# Fitting a minibinder to a DUF892 family protein

The site on this DUF892 family protein from Streptomyces poses a mixed chemical problem. Its helices expose alanines and leucines, which offer little to hydrogen bond with, beside arginines, which are costly to take out of water. A binder has to accommodate both.

Target sequence: MADSHPDPGRALTVYLNDHLAGATAGVALARRLARHRPASGTAGELAALAAEVRDDRARLRALMRELGVPSRRSLALGAALAERLGRLKPNGRLLRTAEARDVVELEAMLLGVQGKAALWRALAVLPRIAATGRAAEVRMLLTRAERQTHLLERLRTEATRRTLSTPEPTR

Starting minibinder, 79 residues: MKKLDDDIIIYALFQLFLNKPDLSEEELKEFAKKIEKAVDENDYDKVLEILREYLGPGVKPTIEIDDDDEIYIDAEEEN

This is the structural model for those sequences.
Amino acid sequence: MADSHPDPGRALTVYLNDHLAGATAGVALARRLARHRPASGTAGELAALAAEVRDDRARLRALMRELGVPSRRSLALGAALAERLGRLKPNGRLLRTAEARDVVELEAMLLGVQGKAALWRALAVLPRIAATGRAAEVRMLLTRAERQTHLLERLRTEATRRTLSTPEPTR
Amino acid sequence: MKKLDDDIIIYALFQLFLNKPDLSEEELKEFAKKIEKAVDENDYDKVLEILREYLGPGVKPTIEIDDDDEIYIDAEEEN
Repeated sequence: MADSHPDPGRALTVYLNDHLAGATAGVALARRLARHRPASGTAGELAALAAEVRDDRARLRALMRELGVPSRRSLALGAALAERLGRLKPNGRLLRTAEARDVVELEAMLLGVQGKAALWRALAVLPRIAATGRAAEVRMLLTRAERQTHLLERLRTEATRRTLSTPEPTR
Repeated sequence: MKKLDDDIIIYALFQLFLNKPDLSEEELKEFAKKIEKAVDENDYDKVLEILREYLGPGVKPTIEIDDDDEIYIDAEEEN
């Protein structure tokens, strides 16, 4: 095969590196959730989630290596992330209250896992993913993301009931 | 000493955003540029110095290595 660098790889490179950045943020958020919620049953579930999110990221990186997609970001990585975070400024203010922090962080993690599920679905339809021999792994990762979604939906519901649903104090 | 990579840029910006959500986009970009330079120089102490500068005295940043040798940044409120 002649030495060539396919131009169609640029769109995939940007797409995968954007999701890798999100996965990296997801690792940080999942770790934060696990460390700040030491309640026994919830703590175990969040620790398992954090381990899975770390593994999901490692598997994405491995897939990118097999595809020849560099995991290194351009000099614009910091600027692009800063721009996205600046647009979230009103939501960031809720992170300073302890009660709302639980709901906001669980919601952010849930949205990140749903974006990850979208990634796996997109990869599942790409012929070059099938050529890697990793189609079954991508399907497993999608199933895992769906289970993570259900866990986070339950935890978010519990946090909402605890923090945003305040009954009148007539006790 | 493990080589710093672009993950540190993501972690640092995320920690700054969580602790200083009122910073402007321009301030976040300036921070990111400083962190990118420190990462390129593989300078752990400089990353922490920049984080302390932006986070202020009430938040202590740390660089941690987990059991899988992955590097990340935490920032914990003091007192």

All structures and changes in binding described here are computed predictions, not measurements. Each step mutates the template, meaning the best design so far. Residues belong to the binder unless identified as the target's.

## The helices and the flanking strands

Step 1 makes Leu13Val, and predicted binding is about the same. In the first helix, Leu13 rests against the target's Gly78 and Leu81. The shorter valine keeps only the leucine contact, which apparently suffices. The starting design remains the template.

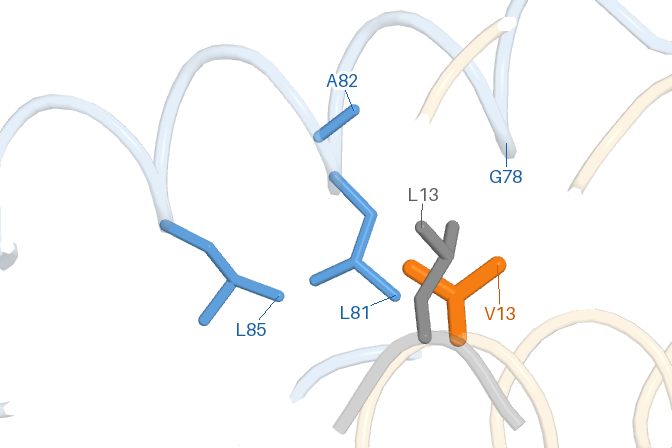
Leu13Val near target Gly78, Leu81 and Leu85, with the old side chain gray, the new one orange and target residues blue. In every panel, a dashed line is a polar contact in that particular model; the text follows the consensus of the predictions, so the two can differ.

In step 2, Glu70Pro leaves the prediction essentially unchanged. Proline gives up the second strand's salt bridge to target Arg57, suggesting that this pairing is dispensable. The mutation is not kept.

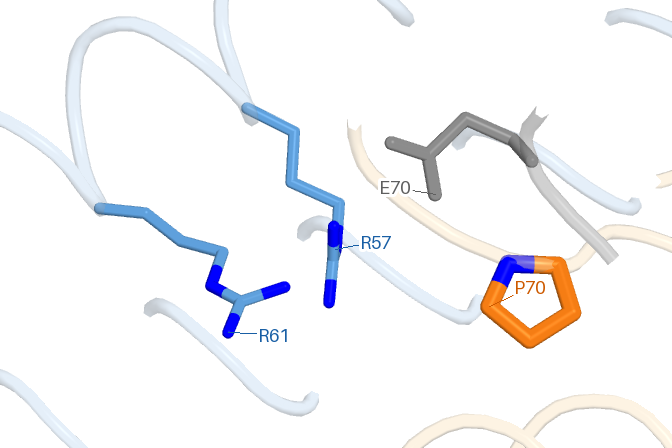
Glu70Pro with target Arg57 and Arg61.

Step 3 combines Glu36Lys, Asp40Asn, Ile71Gly and Glu76Asp, and is predicted to bind worse. In the second helix, position 36 trades a hydrogen bond to the backbone of target Gly78 for contact with target Leu75, while Asp76 gains a salt bridge to target Arg35. Positions 40 and 71 have no steady partner before or after, though glycine may loosen the second strand.

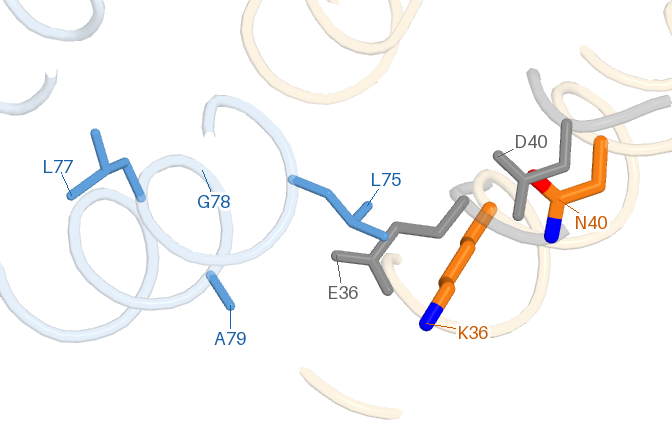
Glu36Lys and Asp40Asn near target Leu75, Leu77 and Gly78.

With Ser24Tyr and Asp66Lys, step 4 is predicted to bind about as well as the template, which stays. The loop tyrosine leans on target Lys89, which serine only grazed. Lys66 loses the salt bridge to target Arg54 and sits near the like charge of target Arg31. The effects may cancel, or both may be small.

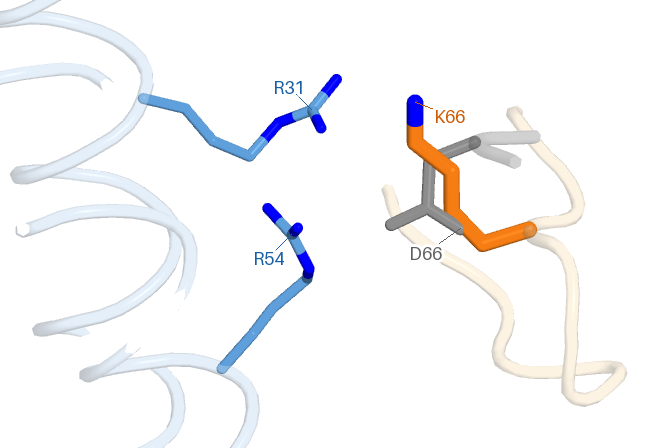
Asp66Lys with target Arg31 and Arg54.

Step 5 brings Asp7Phe, Phe17Val, Ser24Leu and Tyr72Glu, and predicted binding is far worse. In the template, Asp7 pairs with the target's Arg57 and Arg61, Phe17 covers its Leu85 and Leu88, and Tyr72 hydrogen bonds to its Arg31. Losing charge pairing and nonpolar cover together is a plausible cause, but the variant cannot be placed reliably, so its contacts are unknown.

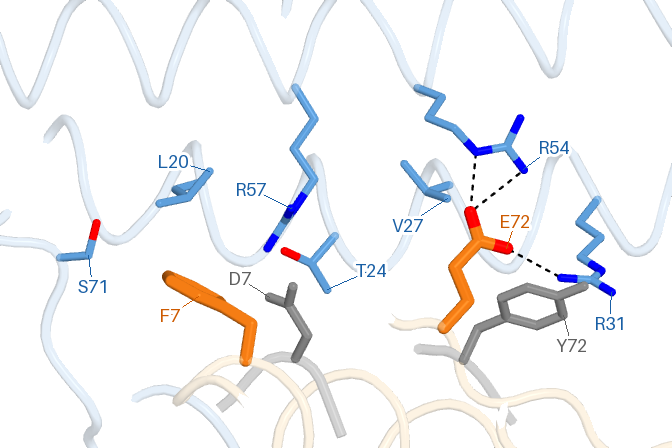
Asp7Phe and Tyr72Glu among target Thr24, Arg31, Arg54 and Arg57.

Ile9His, Leu13Lys, Leu23Phe and Glu25Ala make up step 6, which is predicted to bind worse. Again no trustworthy arrangement emerges. Lysine would bring a charge against target Leu81, where Leu13 offered hydrocarbon, although the other mutations may contribute.

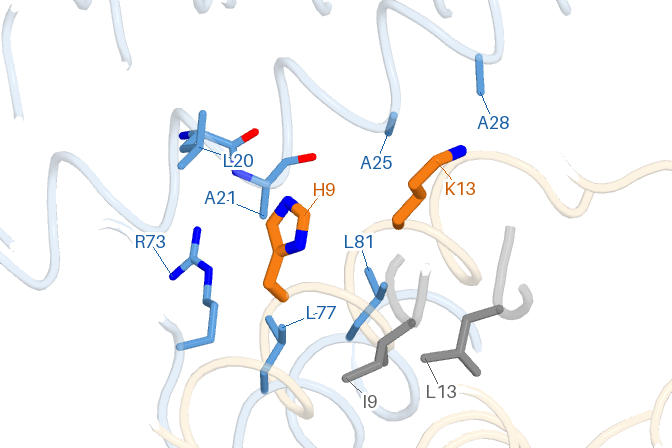
Leu13Lys and Ile9His, laid onto the template's pose, near target Arg73, Leu77 and Leu81.

Step 7 tries Phe17Tyr, Lys33Glu, Glu64Lys and Glu76Asp, with little change in predicted binding. Tyr17 keeps a ring on the target's Leu85 and Leu88 and adds a hydrogen bond to the latter's backbone. Lys64 forfeits a salt bridge to target Arg31, position 33 stays unengaged, and Asp76 only brushes target Arg35. None is carried forward.

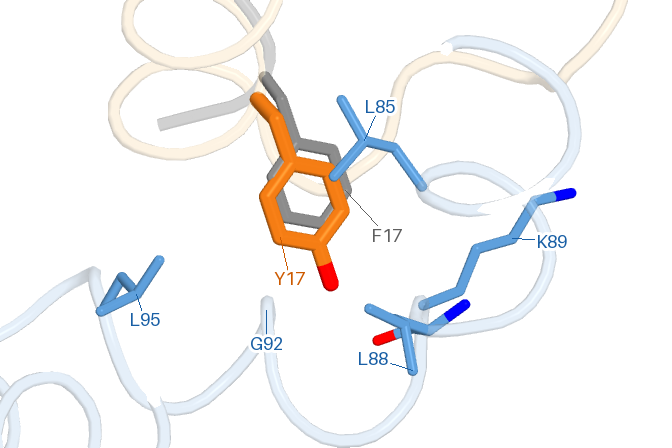
Phe17Tyr with target Leu85, Leu88 and Lys89.

Step 8 pairs Asp5Asn with Glu76Asp and is predicted to bind better, becoming the template. Asp76 forms a salt bridge with target Arg35, which glutamate scarcely reached, while Asn5 drops a glancing contact with target Arg61. Phe14 also gains contact with target Arg32. The bridge may help, but Glu76Asp appeared in steps 3 and 7 without a net gain, so the credit belongs to the pair.

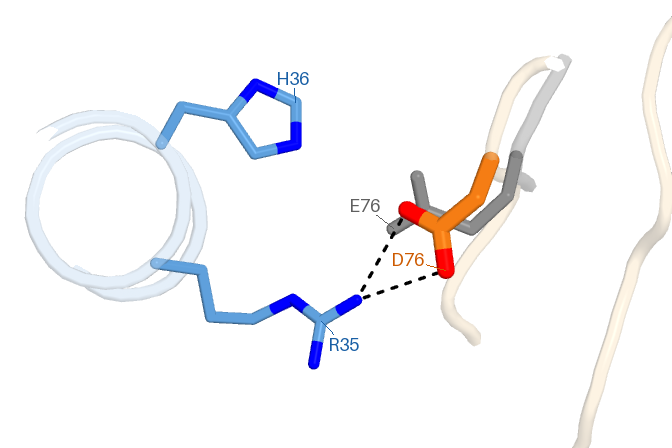
Glu76Asp beside target Arg35 and His36.

## Along the first helix

In step 9, Asp7Thr, Tyr11Phe, Phe14Leu and Pro21Gly make predicted binding far worse. Thr7 still touches target Thr24 but has no charge to offer the target's Arg57 and Arg61. Where Phe14 spanned target Ala28, Leu29 and Arg32, leucine reaches only Leu29. Phe11 loses target Thr24, and Gly21 hardly meets the target. Both electrostatics and packing seem to suffer.

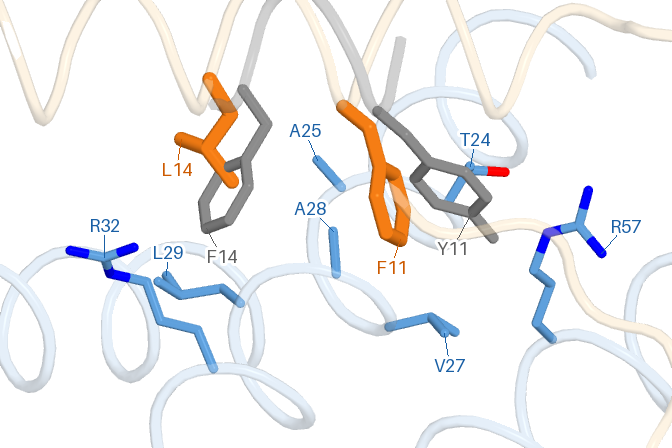
Phe14Leu and Tyr11Phe against target Thr24, Ala28, Leu29 and Arg32.

Step 10 makes Leu18Val alone, is predicted to bind better, and supplies the new template. Both side chains lie against target Arg32, so the local contact does not explain the gain. Elsewhere, Asp6, Leu13 and Lys29 pick up the target's Leu77, Leu85 and Ala82, respectively. Perhaps the smaller side chain lets the helices settle more snugly.

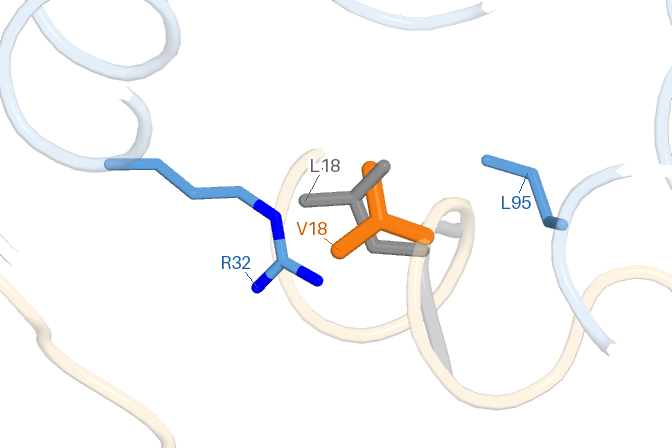
Leu18Val with target Arg32 and Leu95.

Leu13His, Phe14Gly, Ser24Pro and Asp74Asn follow in step 11, and the variant is predicted to bind far worse. Its position on the target is uncertain. The mutations put a polar ring where Leu13 met target Leu81 and Leu85, delete the Phe14 side chain, and neutralize a partner of target Arg31 and Arg35. Glycine could also destabilize the helix.

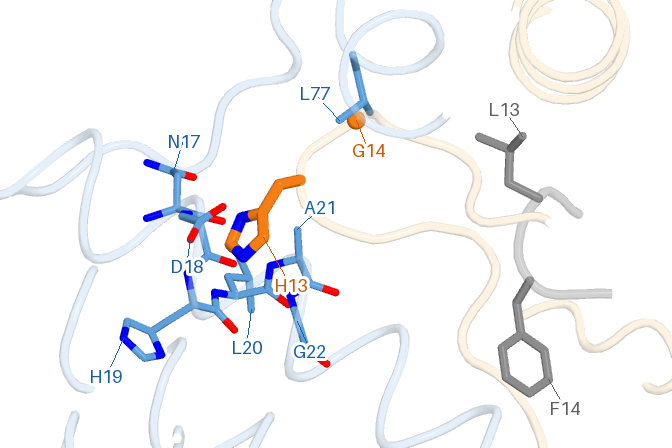
Leu13His and Phe14Gly, laid onto the template's pose, with target Leu20, Ala21 and Leu77.

Step 12 makes Phe14Tyr and Asp74Asn, and predicted binding falls sharply. Neither new residue holds a steady contact. A hydroxyl may be poorly accommodated against the target's nonpolar Ala28 and Leu29, and asparagine cannot replace the salt bridges to its Arg31 and Arg35. These costs cannot be separated here.

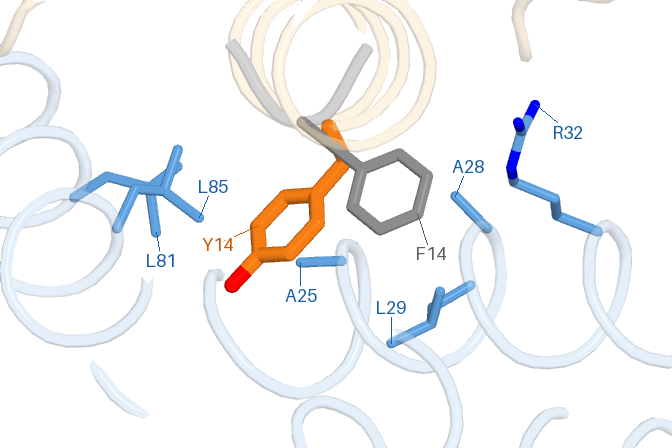
Phe14Tyr near target Ala25, Ala28, Leu29 and Arg32.

With Tyr11Glu and Phe14Leu, step 13 is predicted to bind worse. Leu14 touches the target's Ala25, Ala28 and Leu29 but misses its Arg32. Glu11 gains a salt bridge to target Arg31 as Asp74 loses its own, so the arginine merely changes partners. Leucine may be an incomplete substitute for the broad aromatic face.

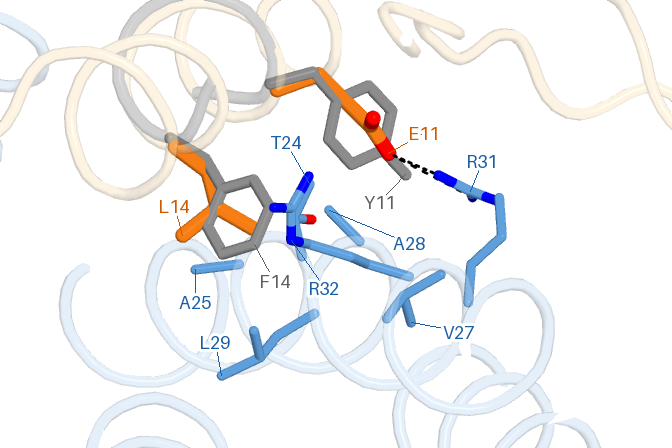
Phe14Leu and Tyr11Glu with target Ala28, Leu29, Arg31 and Arg32.

Gln15Glu, in step 14, makes no appreciable difference to predicted binding and is not kept. A marginal contact with target Arg32 becomes a salt bridge, whose attraction may only repay the cost of shedding water.

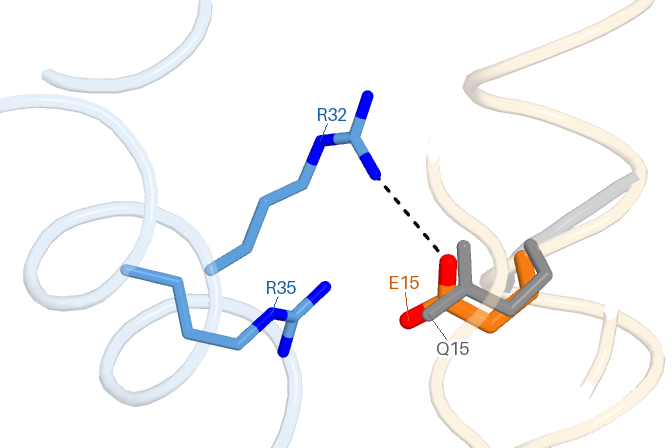
Gln15Glu beside target Arg32 and Arg35.

## The face formed by both helices

Step 15 combines Phe17Tyr and Ala32Gln, and is predicted to bind much like the template, which is retained. The ring at 17 keeps target Leu85 and exchanges the target's Leu88 for its Ala82. Ala32 sat against target Gly78, whereas glutamine only skims that residue and target Leu77. Position 17 again seems to tolerate a hydroxyl.

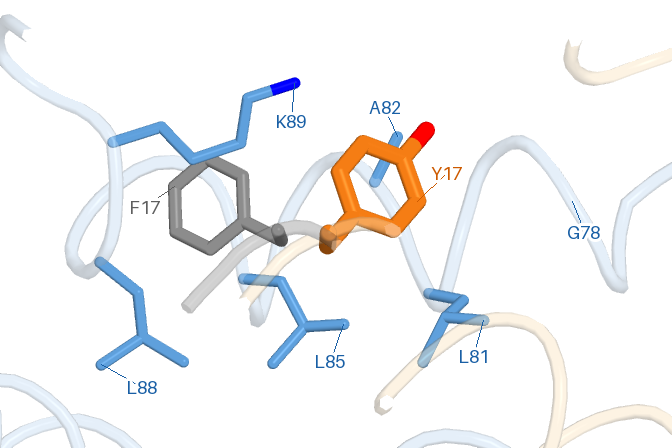
Phe17Tyr among target Leu81, Ala82, Leu85 and Leu88.

For step 16, Ile9Val, Phe14Trp, Glu25Met and Lys29Glu give far worse predicted binding. There is no dependable complex to inspect. Tryptophan may be too bulky for the Phe14 site on target Ala28 and Leu29, and Glu29 puts an acid where lysine lay against target Glu83.

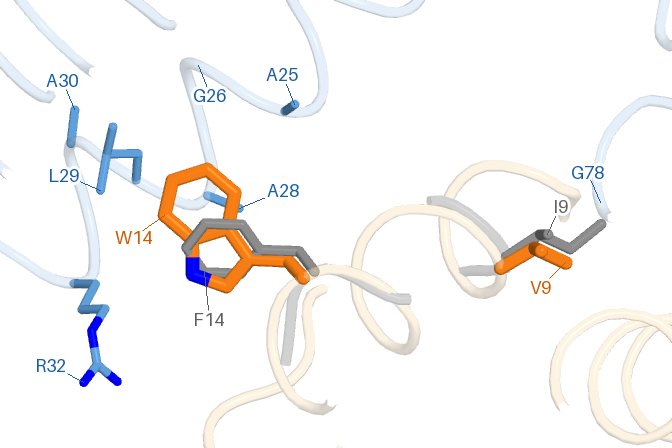
Phe14Trp and Ile9Val, laid onto the template's pose, with target Ala28, Leu29, Arg32 and Gly78.

Step 17 introduces Asp6Ile and Tyr11Gly, and predicted binding holds level. Ile6 keeps target Leu77 but loses the salt bridge to target Arg73, and Gly11 gives up the target's Thr24 and Ala28. Asp7 may compensate by gaining a hydrogen bond to target Thr24 and a salt bridge to target Arg61. The template stays.

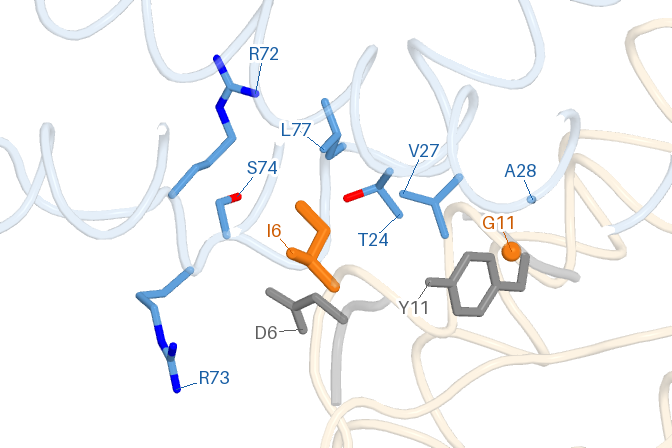
Asp6Ile and Tyr11Gly near target Thr24, Ala28, Arg73 and Leu77.

Step 18 makes Ile10Val, Ala32Gln, Thr62Ser and Asp76Tyr, is predicted to bind better, and is carried forward. The binder shifts, with Val10 keeping the target's Thr24 and Ala25, leaving its Ala21 and Leu81, and meeting its Leu77. Gln32 now hydrogen bonds to the backbone of target Ser74 and Gly78. Tyr76 lies against target Arg35 in place of the salt bridge, and position 62 remains unengaged. Glutamine made no such bonds in step 15, so they may depend on the shift, and no single mutation can take the credit.

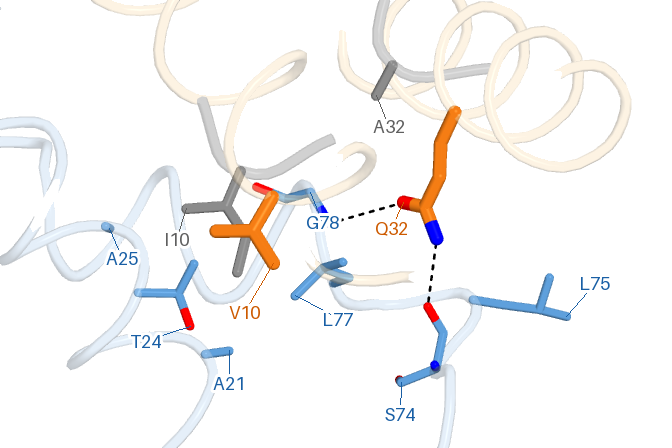
Ile10Val and Ala32Gln with target Thr24, Ala25, Ser74, Leu77 and Gly78.

## The interface as a whole

The best design comes from step 18: MKKLNDDIIVYALFQLFVNKPDLSEEELKEFQKKIEKAVDENDYDKVLEILREYLGPGVKPSIEIDDDDEIYIDAYEEN

It carries Asp5Asn, Ile10Val, Leu18Val, Ala32Gln, Thr62Ser and Glu76Tyr. It is predicted to bind far better than the start, with a confidently modelled interface.

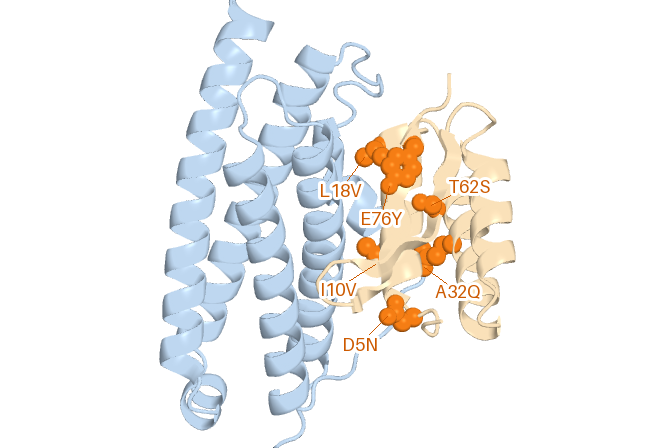
The final complex, with the target pale blue, the binder pale orange and side chains that differ from the start as orange spheres.

The predictions favor a nonpolar stripe along the first helix: Val10 over target Ala25, Leu13 on target Leu77 and Leu81, Phe14 across target Ala28, Leu29 and Arg32, and phenylalanine or tyrosine at 17 against target Leu85. Valine is preferred to leucine at 18, the only gain isolated to one mutation. Around this stripe, the favored design sets Asp7 against target Arg57, Asp74 and Tyr76 against target Arg35, and Gln32 against the target's backbone.

Variants that replace Phe14, put a polar residue at 13, or remove the acid at 7 or 74 all fare worse in prediction, though always alongside other mutations. Salt bridges at 15, 64, 66 and 70 seem to matter less. The predictions therefore favor keeping the central ring and those key acids, keeping charge off the leucine surface, and adjusting side-chain size around them.